The target is a bacterial cupin 2 conserved barrel domain-containing protein: MSKTEREKLDNRVLKAQLLTFSIDNEIARLKKENAWINGDRNAVTLQKNSRLRVVLMSLHKGATLREHKVEGPITLFIVSGKINFISEKEKVKVETNGLIVLEKAIPHDVEALEDTTIILTIIQAK

The starting design is a 66-residue minibinder: SKEEKEAIEKDRMQTLIRNIDDQGPFASIFISKKQLEFLLKAVQKYLPPKERKKYKKKIKKALKKF

The two are predicted to dock like this:
Amino acid sequence: MSKTEREKLDNRVLKAQLLTFSIDNEIARLKKENAWINGDRNAVTLQKNSRLRVVLMSLHKGATLREHKVEGPITLFIVSGKINFISEKEKVKVETNGLIVLEKAIPHDVEALEDTTIILTIIQAK
Amino acid sequence: SKEEKEAIEKDRMQTLIRNIDDQGPFASIFISKKQLEFLLKAVQKYLPPKERKKYKKKIKKALKKF
Repeated sequence: MSKTEREKLDNRVLKAQLLTFSIDNEIARLKKENAWINGDRNAVTLQKNSRLRVVLMSLHKGATLREHKVEGPITLFIVSGKINFISEKEKVKVETNGLIVLEKAIPHDVEALEDTTIILTIIQAK
Repeated sequence: SKEEKEAIEKDRMQTLIRNIDDQGPFASIFISKKQLEFLLKAVQKYLPPKERKKYKKKIKKALKKF
């Protein structure tokens, strides 16, 4: 409790043997920034090292993730909201508490069907 | 007003810079191509020359992921 408060006051800690987060608190912080208020999305890194990256992101309805390449496995966990996940062969709706797992670099688009919050995990091969 | 719009632009720039600093080229997974194009213009407009050169290189590397 007191240690976590002190770390928040000084600097963000992105790499440690153990990191814990209140996702509700992190979402609240994202939604106060101008990138969310005056834009179509916001994001913040929760964890980063050479093998694992964890990002919290919020998308406004209509925002898309398009035209990018993903080399490593990723997961997208829908904390709240609803998205279309669009690949060459499939269009799948995923909503609150839904999980998407992409094992390899598969071309894909994501479209937010409502305001949506996602935890993105990126596994980076050596 | 103009001053308010520039303050918002600078704040948006700093948020995107945070994401580039944290994730490097992997930021392209969650930052849009349009946001990276905005960022390229913003760093040119608002950053000192030394930082401008640094971030232009990082942004262009991330844009290559698209």

The site spans a helical patch around target N34, a strand surface carrying R41, A43, T45, R53 and V55, and loops presenting R12, E33 and H68. Binder helix 1 makes largely polar contacts from N34 across to R53, while helix 2 supplies hydrophobic side chains. All structures and outcomes here are computed predictions, untested by experiment.

## Step 1: positions 22 and 35

The binder takes D to I at position 22 and Q to T at position 35, and ranks far lower than the start. Its D22, in helix 1, forms a salt bridge with target R12, and its Q35, in helix 3, rests against target R41. Isoleucine cannot pair with a charge and threonine has less reach, but the variant has no reliable pose and either could be responsible.

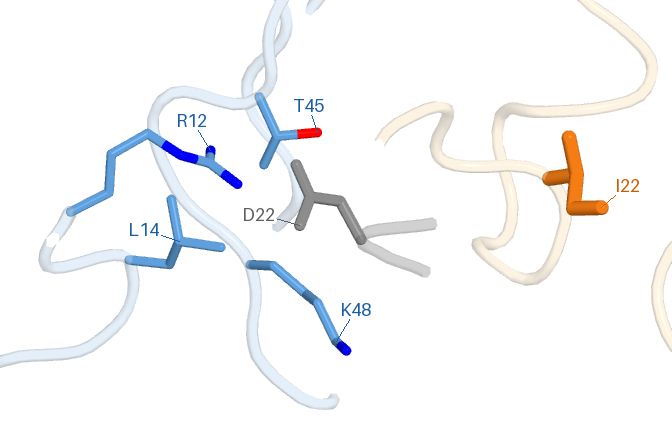
D to I at position 22, overlaid on the earlier pose, with the old side chain gray, the new one orange and target R12, L14, T45 and K48 blue. The close-ups each come from a single predicted structure, whose polar contacts are dashed; only those that persist from model to model count as bonds in the text.

## Step 2: positions 18 and 22

Combining R to I at position 18 with D to H at position 22 underperforms badly in silico. Binder R18, in helix 1, pairs with target E33, hydrogen-bonds to the A43 backbone and lies against R12 and V44. Removing two salt-bridging residues at once may be why no dependable pose emerges.

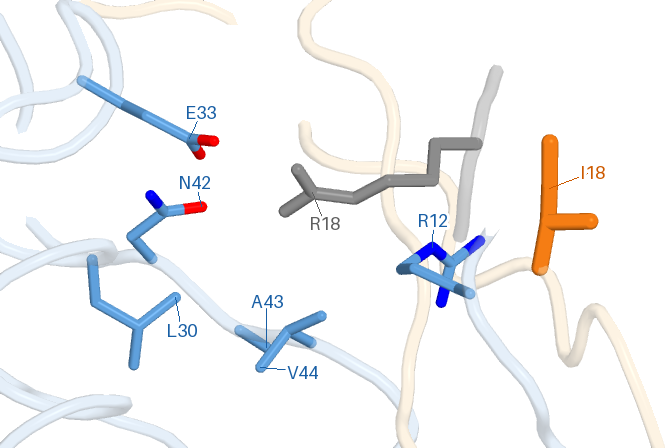
R to I at position 18, overlaid on the earlier pose near target R12, E33, A43 and V44.

## Step 3: positions 26 and 65

With F to V at position 26 and K to L at position 65, the design is predicted to bind far worse. Binder F26, in helix 2, lies against target R53, I122 and Q124, whereas K65, in helix 4, only grazes target E67 and H68. Losing the ring is a plausible cause, but the mutations are not separated and the pose is uncertain.

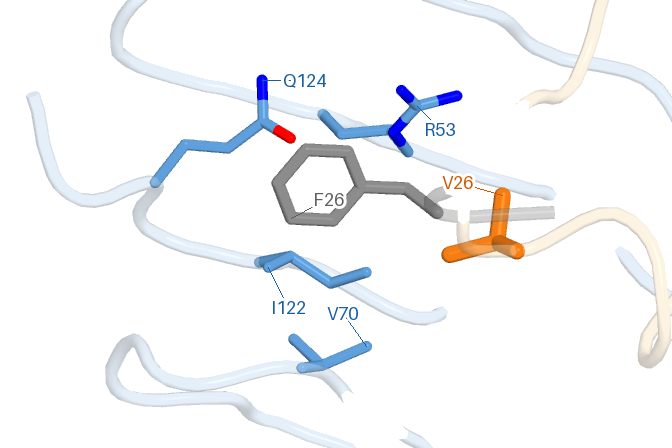
F to V at position 26, with target R53, V70, I122 and Q124.

## Step 4: positions 18 and 32

R to F at position 18 plus S to Y at position 32 ranks far lower. Phenylalanine offers bulk but cannot reproduce arginine's bonds to target E33 and A43. Tyrosine enlarges a binder loop residue that only brushes target R41. The variant cannot be placed reliably, and either mutation may contribute.

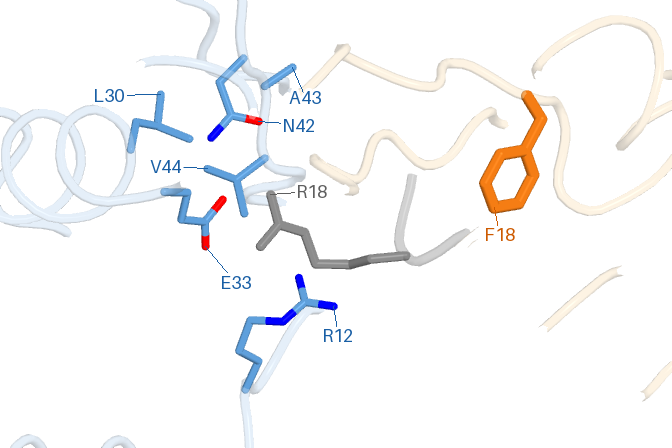
R to F at position 18, overlaid on the earlier pose near target E33, A43 and V44.

## Step 5: position 18

On its own, R to N at position 18 is expected to reduce affinity sharply. Asparagine is polar but short and neutral, so it probably cannot span target E33 and A43. Replacing this one arginine is enough to leave the complex without a convincing pose.

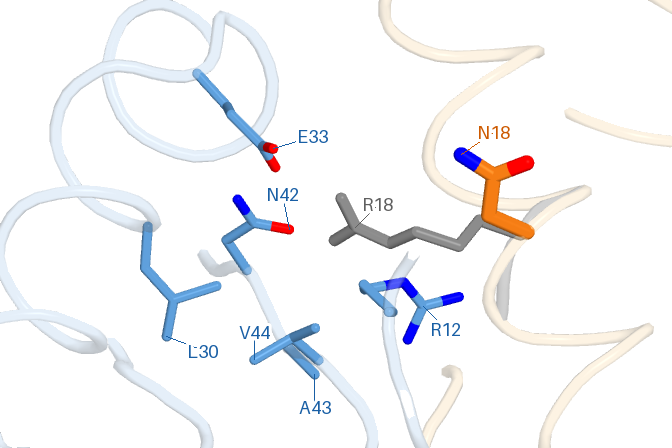
R to N at position 18, overlaid on the earlier pose near target E33, A43 and V44.

## Step 6: position 26

F to Y at position 26 ranks about level with the start and is not kept. Tyrosine meets the same target residues, R53, I122 and Q124, suggesting that the ring does the work and the hydroxyl is tolerated.

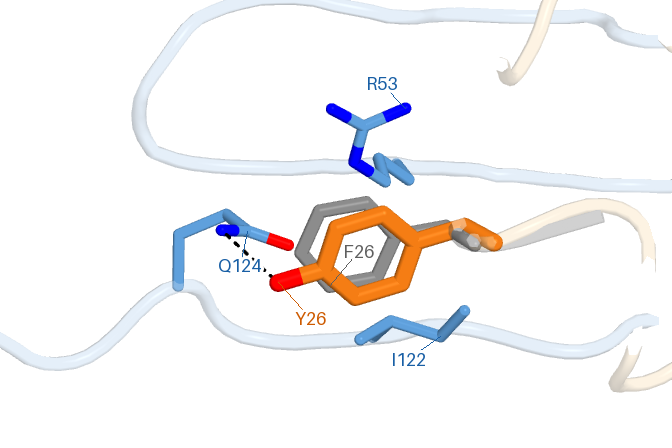
F to Y at position 26, with target R53, I122 and Q124.

## Step 7: position 35

Q to Y at position 35 is predicted to bind far worse. A rigid ring may not fit where flexible glutamine lies against target R41, although there is no trustworthy pose to confirm this.

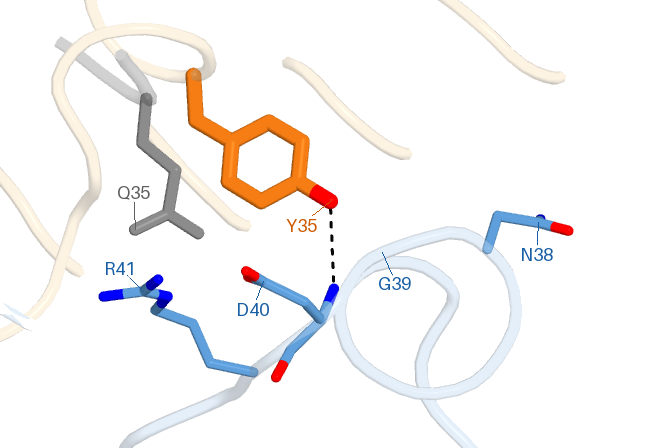
Q to Y at position 35, with target N38, G39, D40 and R41.

## Step 8: position 59

I to A at position 59 underperforms heavily in silico. Binder I59, in helix 4, has no persistent target contact, so the interface does not explain why the pose becomes uncertain. Perhaps isoleucine supports the binder's own fold.

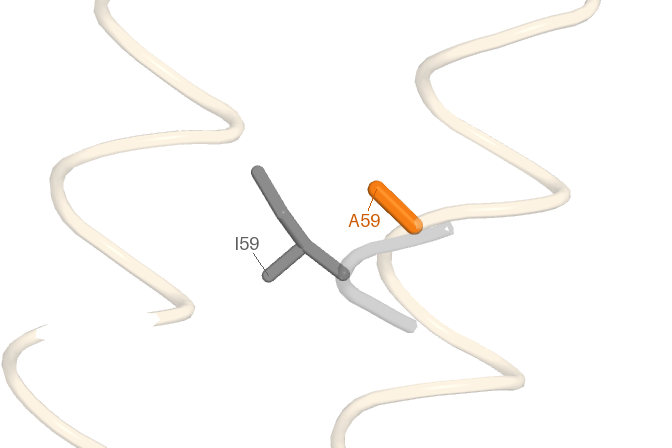
I to A at position 59, overlaid on the earlier pose, with no target residue close enough to draw.

## Step 9: position 14

Q to R at position 14 outperforms the start in silico, giving a new best design so far. The glutamine, in helix 1, has no lasting target contact, while arginine touches target M1 and forms a salt bridge with E33. A second positive partner for that carboxylate plausibly explains the gain. Binder T15 also shifts from target A35 to E33.

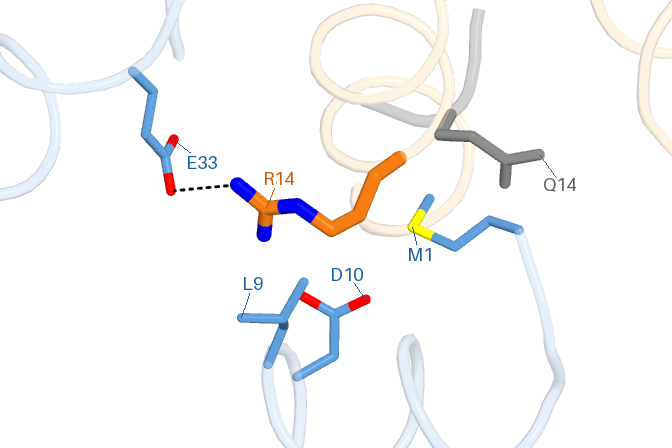
Q to R at position 14, with target M1, L9, D10 and E33.

## Step 10: position 23

Q to A at position 23 ranks lower than the best design so far, which now carries R14. Binder Q23, in helix 1, hydrogen-bonds to target T45 and R53, whereas alanine scarcely reaches R53. New backbone hydrogen bonds from binder D21 and D22 apparently do not compensate.

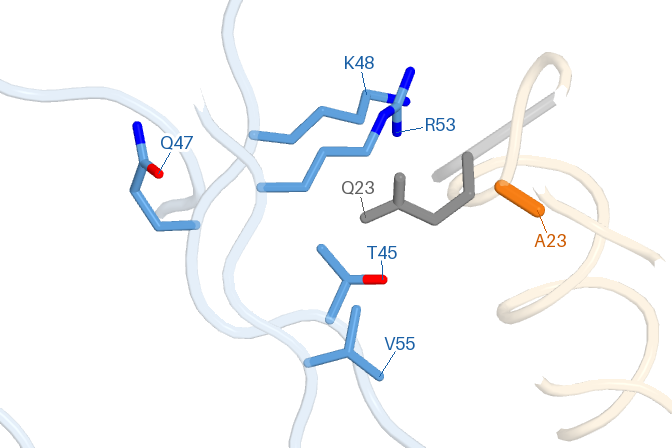
Q to A at position 23, with target T45, Q47 and R53.

## Step 11: positions 11 and 14

Together, D to H at position 11 and R to W at position 14 are expected to reduce affinity greatly. In helix 1, histidine still touches target N34 but loses aspartate's hydrogen bonds to it. Tryptophan leans on target R6 and gives up the E33 salt bridge. Both trade polar bonds for packing, and either could account for the drop.

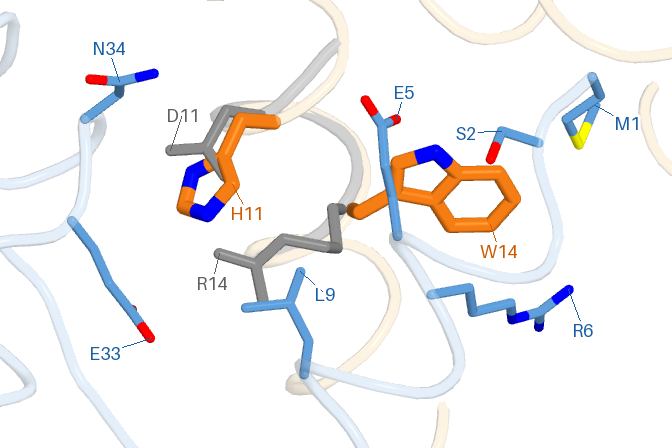
D to H at position 11 and R to W at position 14, with target R6, E33 and N34.

## Step 12: positions 12 and 26

R to M at position 12 with F to Y at position 26 is predicted to bind better, and both join R14 in the best design so far. Methionine lies against target N34 as arginine did, and tyrosine keeps the ring against target R53 and Q124, so the contacts offer no explanation. The neutral result in step 6 hints at methionine, but that mutation is never tested alone.

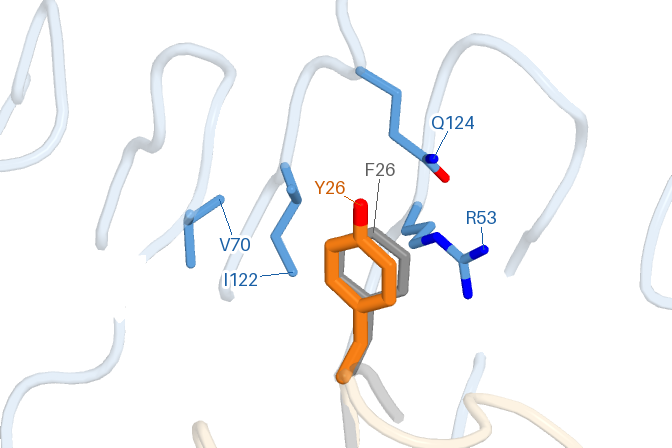
F to Y at position 26, with target R53, V70, I122 and Q124.

## Step 13: position 22

D to R at position 22 ranks far lower than the best design so far. Arginine still touches target L14 and T45, but the salt bridge to target R12 and the backbone bond to K48 disappear. Binder R14 also loses its pairing with target E33. Reversing the charge probably unsettles helix 1, despite new bonds to target D10.

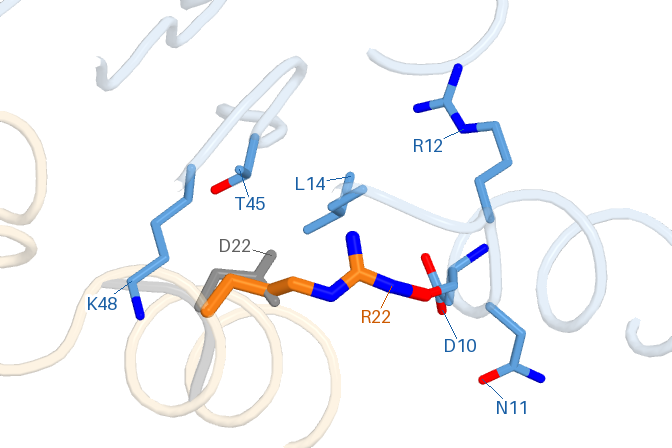
D to R at position 22, with target D10, R12, L14, T45 and K48.

## Step 14: positions 11 and 66

D to E at position 11 with F to L at position 66 underperforms in silico. The longer glutamate preserves the hydrogen bonds to target N34, yet binder R14 and T15 lose their contacts with target E33. At the binder's C-terminus, leucine only skims target H68, where phenylalanine made firm contact. Either loss could matter.

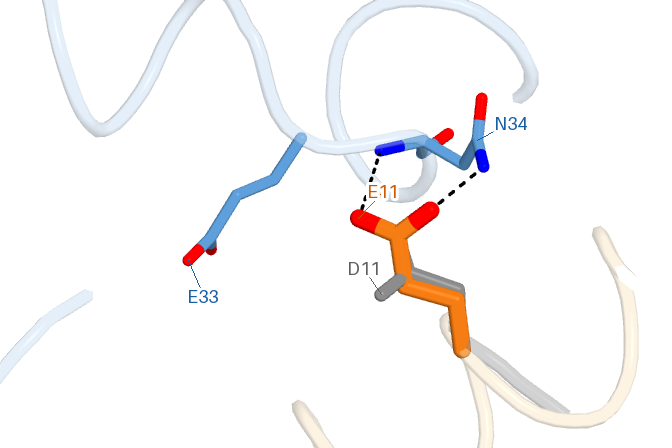
D to E at position 11, with target E33 and N34.

## Step 15: positions 23 and 60

Q to E at position 23 and K to R at position 60 are jointly predicted to bind worse. Glutamate keeps the hydrogen bond to target T45 and gains a salt bridge with R53, while binder position 60, in helix 4, has no steady contact before or after. These seemingly favorable contacts leave the decline unexplained.

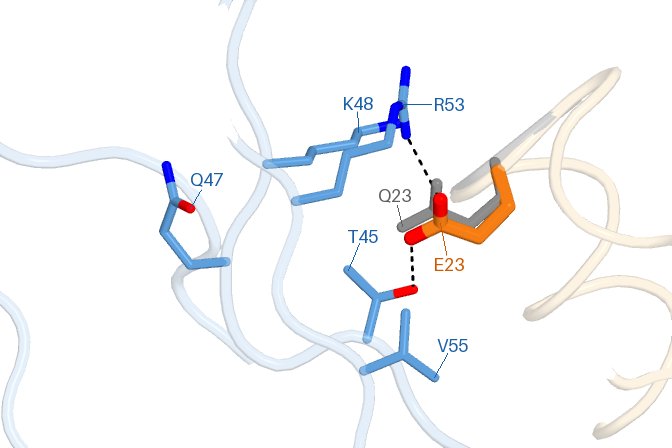
Q to E at position 23, with target T45, K48 and R53.

## Step 16: positions 11 and 23

Pairing D to E at position 11 with Q to F at position 23 ranks lower. Phenylalanine settles against target A43 and V55, giving up the hydrogen bonds to T45 and R53. Glutamate holds target N34 but approaches the like-charged E33, which again loses binder R14 and T15. That recurrence suggests the longer acid disturbs this patch, though it is never isolated.

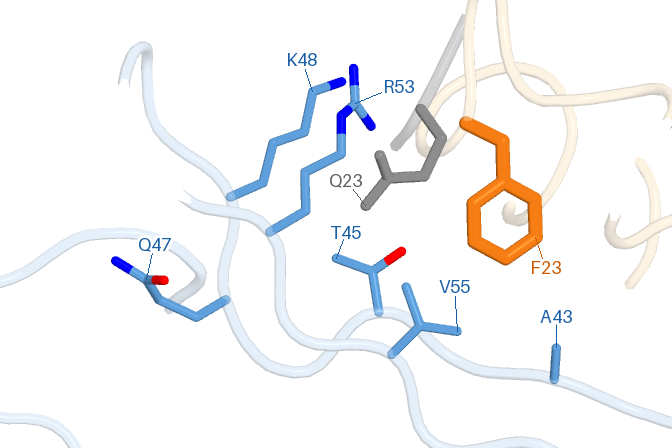
Q to F at position 23, with target A43, T45, R53 and V55.

## The resulting design

The best design overall comes from step 12 and ranks far higher than the start. It carries R to M at position 12, Q to R at position 14 and F to Y at position 26: SKEEKEAIEKDMMRTLIRNIDDQGPYASIFISKKQLEFLLKAVQKYLPPKERKKYKKKIKKALKKF

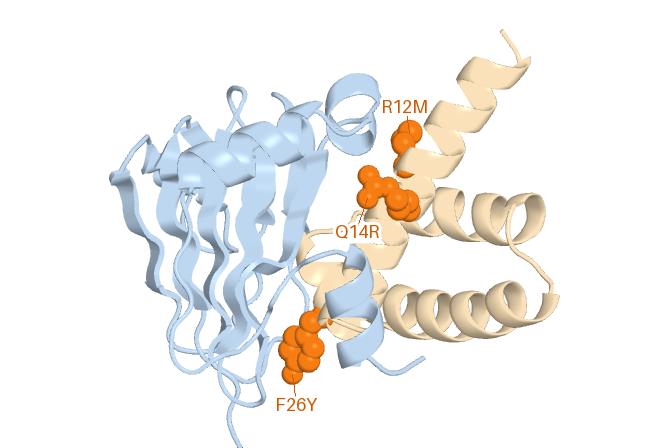
The final complex, with the target pale blue, the binder pale orange and the mutated side chains as orange spheres.

The predictions favor a binder whose helix 1 matches the target's charges and hydrogen-bonding groups. That means arginines at 14 and 18 for target E33, aspartate at 22 for target R12, glutamine at 23 for target T45 and R53, and probably the short aspartate at 11 for target N34. Binder position 26 accepts phenylalanine or tyrosine, with tyrosine favored in combination with methionine at 12. The best model also retains binder F30 against target A43, V55 and M57, and binder F66 against target H68.

The predictions argue against shortening and neutralizing binder R18, reversing the charge at 22, removing the polar group at 23 or putting tyrosine at 35. They also favor keeping isoleucine at 59, even though it makes no steady contact with the target.